The starting design is an 82-residue minibinder that lays its third helix against the molybdopterin synthase sulfur carrier subunit from Lactobacillaceae.

Target: MELTIKLFAMLAEQIGPTVTVTVSTPATAAMVKPALSQRTPALKAVINNARIAVNQEFIADDRQVLQSTDEIALIPPVSGG

Starting design: PSEKEEFEEFLEFLKEEEKEYGKLAEEFVKAYKKIKNPKIRRELLREAIQLKKQVREDAPFSVKQFFDLLVYLLKIYVKQDQ

Predicted starting complex, target first:
């Protein structure tokens, strides 16, 4: 299953405004950061600090199941963490 | 922990890079946090969208991407208000 991830700020500058990653099914939000970090290891810290939003809502639980049509974004960290 | 507080820390980082758009995004986020009226919050989103359209074509990529981030974040918060 391919997931399309919308990126911002430094991630967008280094990787591009979007990127696709391939994950196993059933896909979960927890798979997003490891899959992206594997492709771009130098950015692992920035990726790990980002927040995941699905369909313009921040996730509450990274066990949330994803579909290939979901809009996924990594929102860079702001104040508080 | 507040998502808006996380956004503010990112804005402070960008200000260290002396980038003009950090100040504008910070001002919009501050205004959003103080406003309780959902109609006015939607007005802030519309203003952010207009400001994004005014970004010059020759602006640095980081500036363009920052306004994309600002608009995206405000859309998330407006949706959560509904």
């Amino acid at each position: 299953m391919e997931l399309t991830i919308k990126l911002f700020a430094m991630l967008a500058e280094q990787i591009g405004p979007t990127v696709t990653v391939t994950v196993s099914t059933p896909a979960t939000a927890a798979m997003v950061k490891p899959a992206l970090s594997q492709r771009t290891p130098a950015l692992k810290a920035v990726i790990n600090n980002a927040r995941i939003a699905v369909n313009q809502e921040f996730i509450a639980d990274d066990r949330q199941v994803l579909q290939s049509t979901d809009e996924i974004a990594l929102i860079p960290p702001v104040s508080g963490g | 922990p507040s998502e808006k507080e996380e956004f503010e820390e990112f804005l402070e980082f960008l200000k260290e890079e002396e980038k003009e758009y950090g100040k504008l995004a910070e001002e919009f986020v501050k205004a959003y946090k103080k406003i309780k009226n959902p109609k006015i919050r939607r007005e802030l989103l519309r203003e952010a969208i207009q400001l994004k359209k005014q970004v010059r074509e020759d602006a640095p990529f980081s500036v363009k991407q920052f306004f994309d981030l600002l608009v995206y974040l405000l859309k998330i918060y407006v949706k959560q208000d509904q």

Along helix 3, binder D68, L69, Y72 and L73 cover a largely nonpolar patch around target F8 and I75, while binder I76 and K79 reach the target stretch from N55 to F58. In the preceding loop, binder F61 rests on target A12 and E13.

All structures and outcomes here are computed, not measured. Each mutant makes substitutions in the best binder so far, called the template, and is compared with it.

## Mutant 1

What happens with E6R in helix 1 and F61W in the loop?

Result: The pair is predicted to be tolerated, and the template stays. The pose shifts, but tryptophan meets target A12 and E13 as phenylalanine does, suggesting room for a larger ring. Binder position 6 goes from no steady contact to grazing target M10.

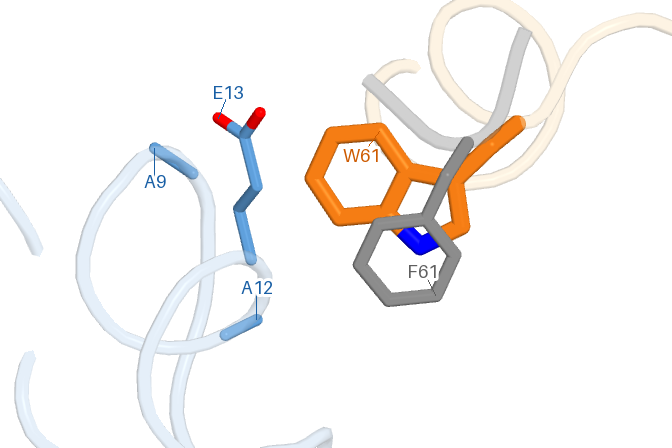
F61W near target A9, A12 and E13, with the old side chain gray, the new one orange and target residues blue. Only one of the repeated predictions is pictured each time, with dashes for its possible hydrogen bonds; the discussion ignores those that don't recur across predictions.

## Mutant 2

How do L69K and Y72R in helix 3 fare?

Result: Predicted affinity falls. In the template, binder L69 lies against target F8 and P76, and Y72 spans target K6, F8, E71, A73 and I75. The mutant cannot be placed reliably, but two positive charges probably suit this mostly nonpolar surface poorly.

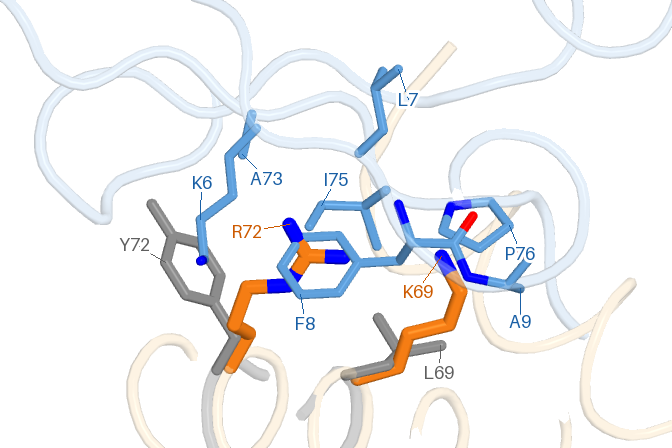
Y72R and L69K laid onto the template's pose, near target K6, F8, I75 and P76.

## Mutant 3

What follows from Y72F and Q80K, both in helix 3?

Result: They are predicted to weaken binding. Phenylalanine lacks the hydroxyl that hydrogen-bonds to target E71, and lysine replaces a glutamine that only brushes target F58. Without a dependable pose, the cause remains open.

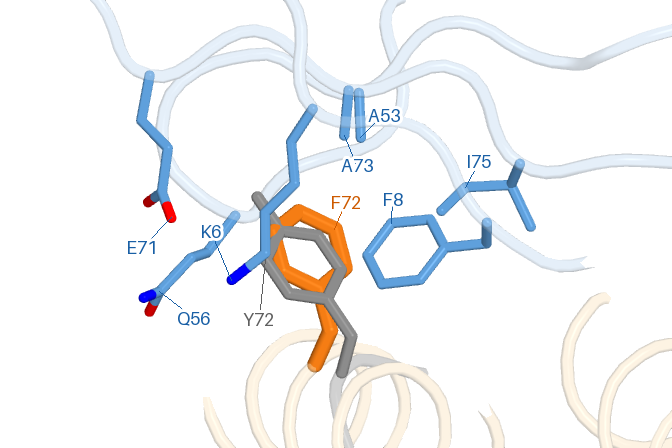
Y72F among target K6, F8, E71, A73 and I75.

## Mutant 4

What about A31K in helix 1 with Y72H in helix 3?

Result: Predicted affinity is about unchanged, so neither is kept. In a shifted pose, histidine retains target F8, A73 and I75 but gives up K6 and the hydrogen bond to E71, which suggests that bond is dispensable here. Binder position 31 stays off the interface.

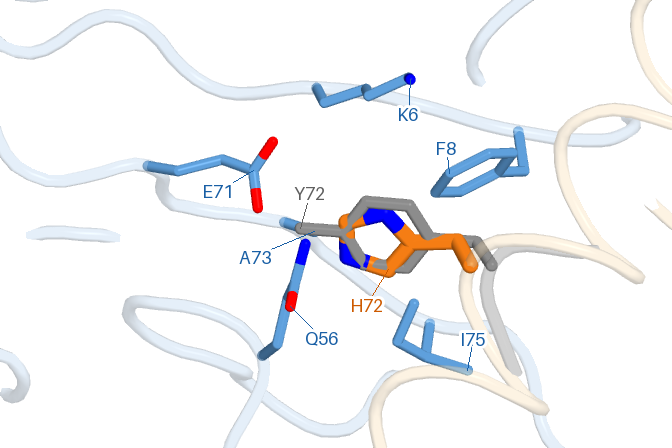
Y72H beside target F8, E71, A73 and I75.

## Mutant 5

How does the binder respond to F61E in the loop plus Q65E and L69N in helix 3?

Result: The modelled interaction gets weaker, and no trustworthy pose emerges. Two nonpolar contact residues turn polar, and binder Q65, which skims target F8, A9 and A12, becomes acidic. Lost packing and repulsion from target E13 are both plausible causes.

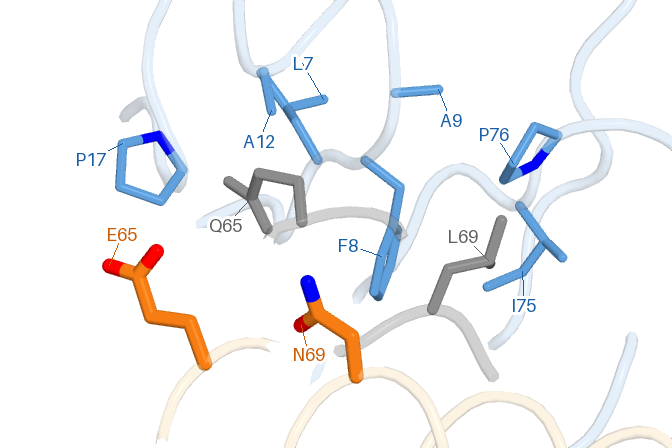
L69N and Q65E near target F8, A9, A12 and P76.

## Mutant 6

And F61E with L69N, leaving binder Q65 alone?

Result: This pair is also predicted to be damaging, so the loss does not require Q65E. Placement is again uncertain. The phenylalanine on target A12 and E13, the leucine on target F8 and P76, or both appear to matter.

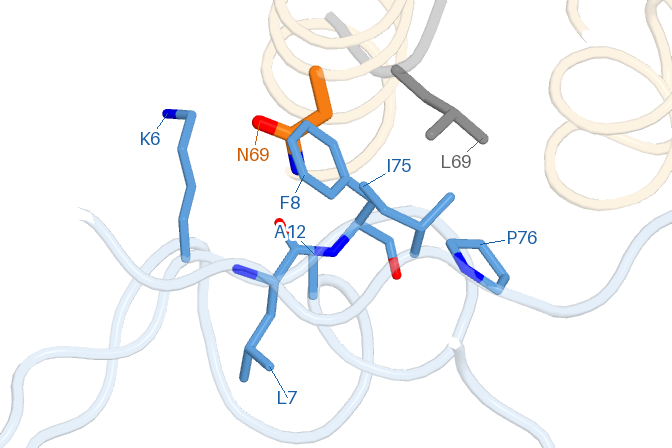
L69N laid onto the template's pose, near target F8, I75 and P76.

## Mutant 7

What do Y77V and K79Y do near the end of helix 3?

Result: Predicted affinity falls. In the template, binder Y77 lightly touches target F58, while K79 hydrogen-bonds to the backbone of target N55 and lies along Q56 and E57. Lysine may suit that polar, acidic edge better than tyrosine, though the mutant's pose is too uncertain to tell.

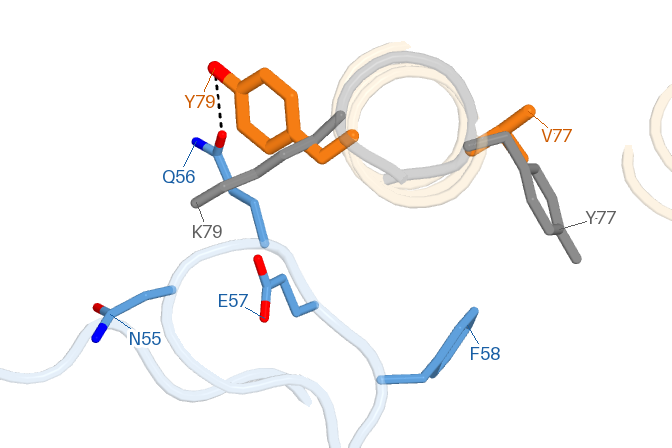
K79Y and Y77V beside target N55, Q56, E57 and F58.

## Mutant 8

What is the effect of F7R and E9D in helix 1?

Result: They are predicted to be tolerated, and the starting design remains the template. Neither position holds a steady contact with the target before or after.

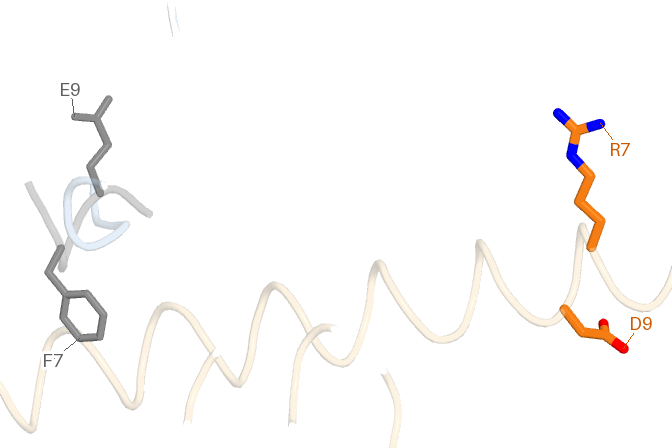
E9D and F7R, with the old binder laid onto the new pose and no target residue close enough to draw.

## Mutant 9

How do K4E in helix 1 and D68V in helix 3 fare?

Result: They are predicted to strengthen binding, and both enter the template. Binder position 4 stays off the interface. Valine, like the aspartate it replaces, sits against target F8, and an uncharged side chain probably suits that ring better.

The pose also shifts. Binder L69 leaves target P76, but helix 2 engages: E47 forms a salt bridge with target R51, and binder Q50 and L51 settle on target V78. Neither substitution can be credited alone.

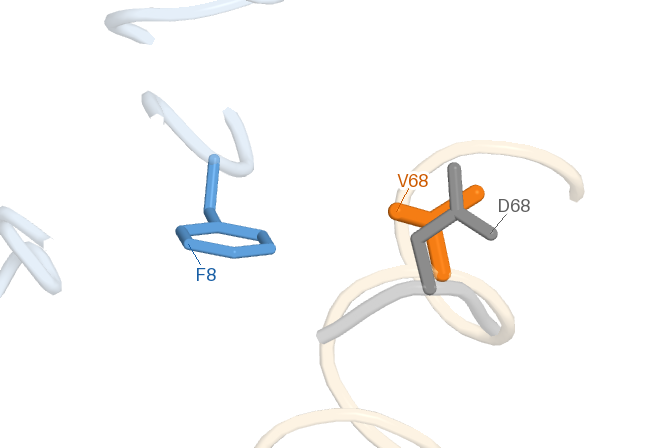
D68V beside target F8.

## Mutant 10

What happens with F61E in the loop and V68E in helix 3?

Result: The modelled interaction gets weaker. Binder F61 now rests on target A9 and E13, and glutamate loses both, perhaps repelled by E13. Binder E68 still meets target F8 but brings a charge to it. The helix 2 contacts just gained disappear, although binder I76 picks up target I75.

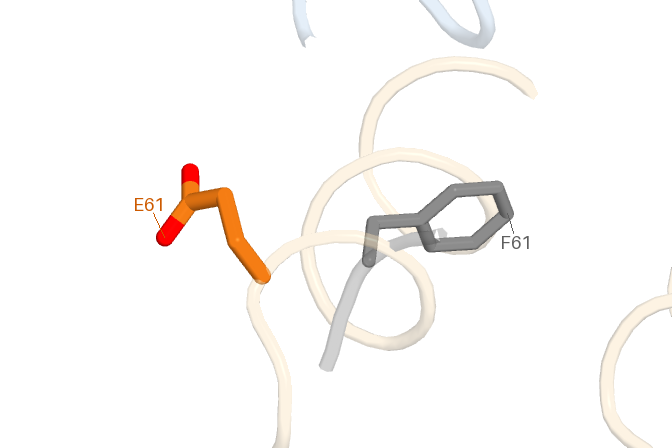
F61E, with the old binder laid onto the new pose and no target residue close enough to draw.

## Mutant 11

What about Q50M in helix 2 with K75R in helix 3?

Result: Predicted binding holds about level, and the template is unchanged. Methionine keeps target V78 but drops S79, and arginine touches target Q56 more lightly than lysine does. These reduced contacts seem to contribute little.

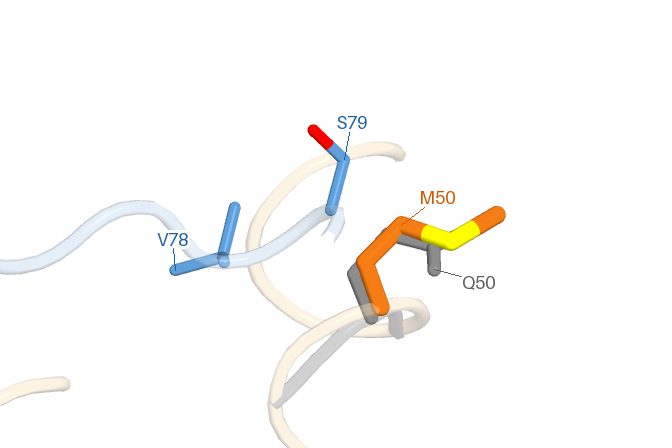
Q50M beside target V78 and S79.

## Mutant 12

What follows from A31K in helix 1 and L74S in helix 3?

Result: Predicted affinity rises sharply, and both are carried forward. The contacts do not explain it: neither position steadily touches the target before or after, and binder Q65 even loses a hydrogen bond to the backbone of target A9. An effect on how the binder's helices sit together is possible.

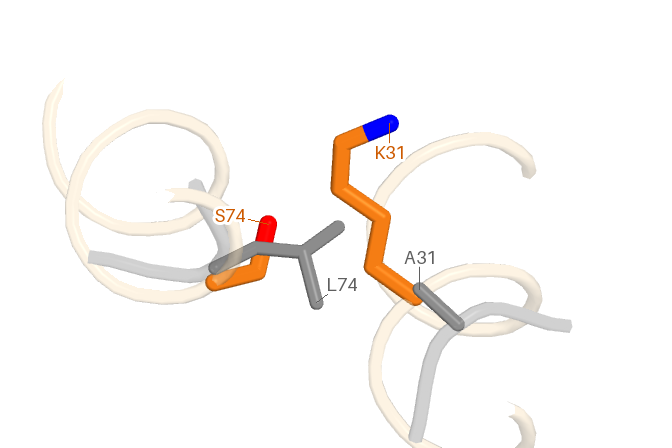
A31K and L74S, with no target residue close enough to draw.

## Mutant 13

How does the binder respond to Q54H in helix 2 and Y72A in helix 3?

Result: The pair is predicted to be severely damaging. Of the tyrosine's broad footprint, alanine keeps only target F8, and binder L73 loses target I75. Histidine trades glutamine's hydrogen bonds to the backbone of target P77 and V78 for one to S79. Either loss could outweigh the gains of binder P60 on target M10 and binder Q65 on target A9.

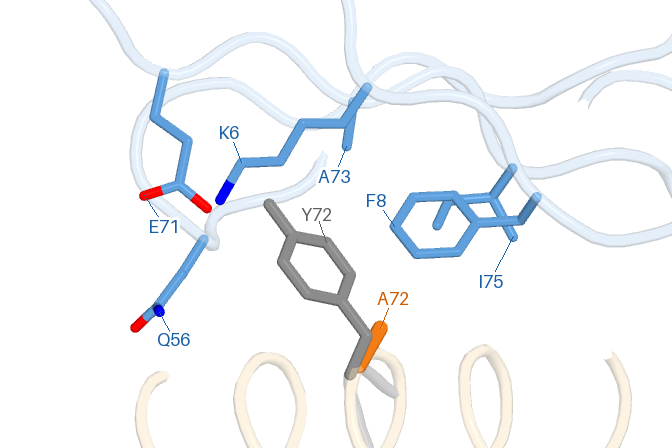
Y72A among target K6, F8, E71, A73 and I75.

## Mutant 14

What do Q50Y in helix 2, F61K in the loop and L73E in helix 3 do together?

Result: The modelled interaction gets much weaker. Tyrosine keeps target V78 and adds a hydrogen bond to the backbone of S79. However, lysine loses target A9 and E13, and glutamate only grazes target F58 and I75, where leucine lay against I75. Despite some new contacts elsewhere, helix 2 also loses its bonds to target R51 and P77. Charges probably substitute poorly at both nonpolar positions.

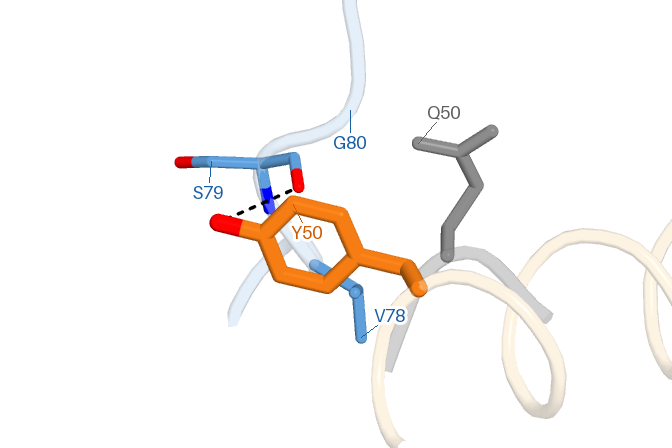
Q50Y near target V78, S79 and G80.

## Mutant 15

What is the effect of E17F, V55L and V68L, in helices 1, 2 and 3 respectively?

Result: The set is predicted to be advantageous and joins the template. Binder positions 17 and 55 make no steady target contact either way, and leucine touches target F8 less than valine does. Binder Q65 regains its hydrogen bond to the backbone of target A9, so the benefit may be indirect.

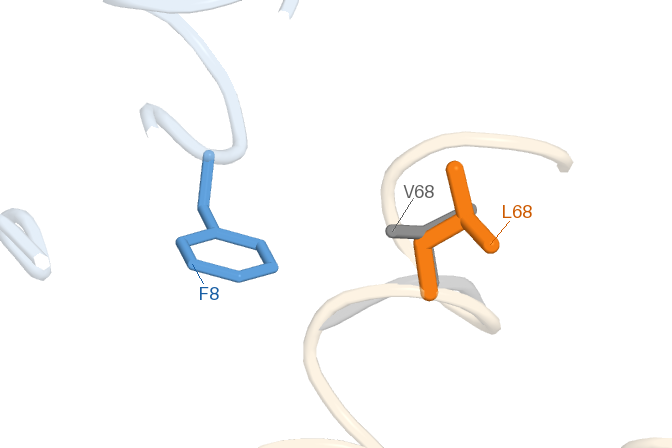
V68L beside target F8.

## Mutant 16

What happens with F61W in the loop plus L68K and Y72A in helix 3?

Result: Predicted affinity falls steeply. Tryptophan adds target M10 to A9 and E13, and lysine brushes target F8 as leucine does. Alanine again keeps only target F8, while binder Q54 loses target P77 and V78. Removing the tyrosine is the likeliest cause, as both Y72A mutants fare badly, though neither isolates it.

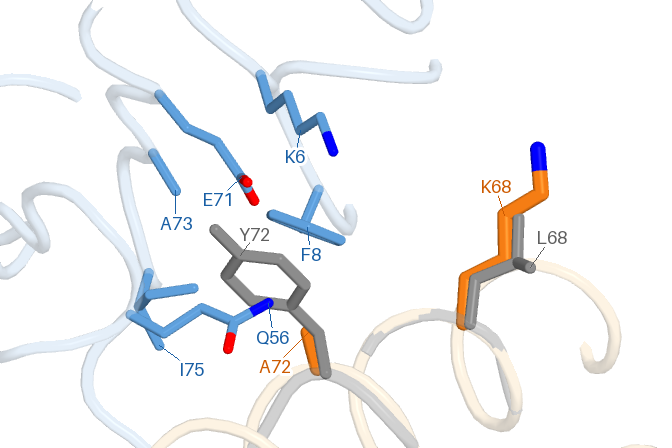
Y72A and L68K near target K6, F8, Q56, E71 and I75.

## What this target wants

The best design is mutant 15, which carries K4E, E17F, A31K, V55L, D68L and L74S and is predicted to bind far better than the start.

Final design: PSEEEEFEEFLEFLKEFEKEYGKLAEEFVKKYKKIKNPKIRRELLREAIQLKKQLREDAPFSVKQFFLLLVYLSKIYVKQDQ

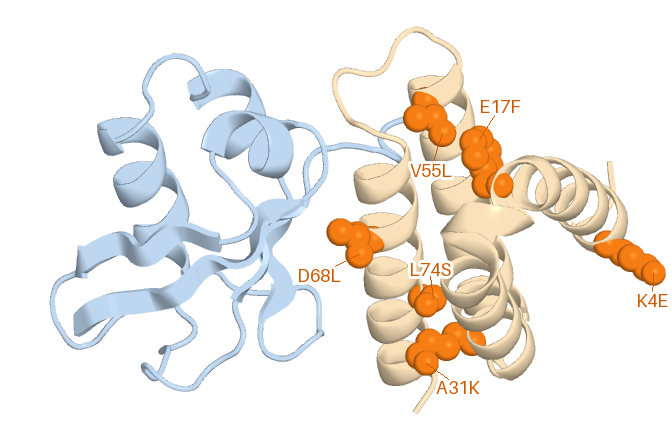
The final complex, with the target pale blue, the binder pale orange and side chains that differ from the start as orange spheres.

The predictions favor a helix that covers target F8, A73 and I75, with leucines at binder positions 69 and 73 and tyrosine at 72. Histidine appears tolerated at 72, but a ring is no guarantee, since the phenylalanine mutant is predicted to be weaker. Binder position 68 does best with valine or leucine, and 61 with an aromatic ring against target A9 and E13.

Around this center, the favored design makes polar links: binder E47 to target R51, binder S62 to target E13, and binder Q54, Q65 and K79 to the target backbone at P77, A9 and N55. Binder I76 and Y77 cover target F58. Most retained substitutions lie off the interface, so the rest of the fold appears to matter too.

The predictions disfavor charges at binder positions 61, 68, 69, 72 and 73, asparagine at 69, alanine at 72, and replacing Y77 and K79 together. Because every mutant combines substitutions, each single-position preference is an inference.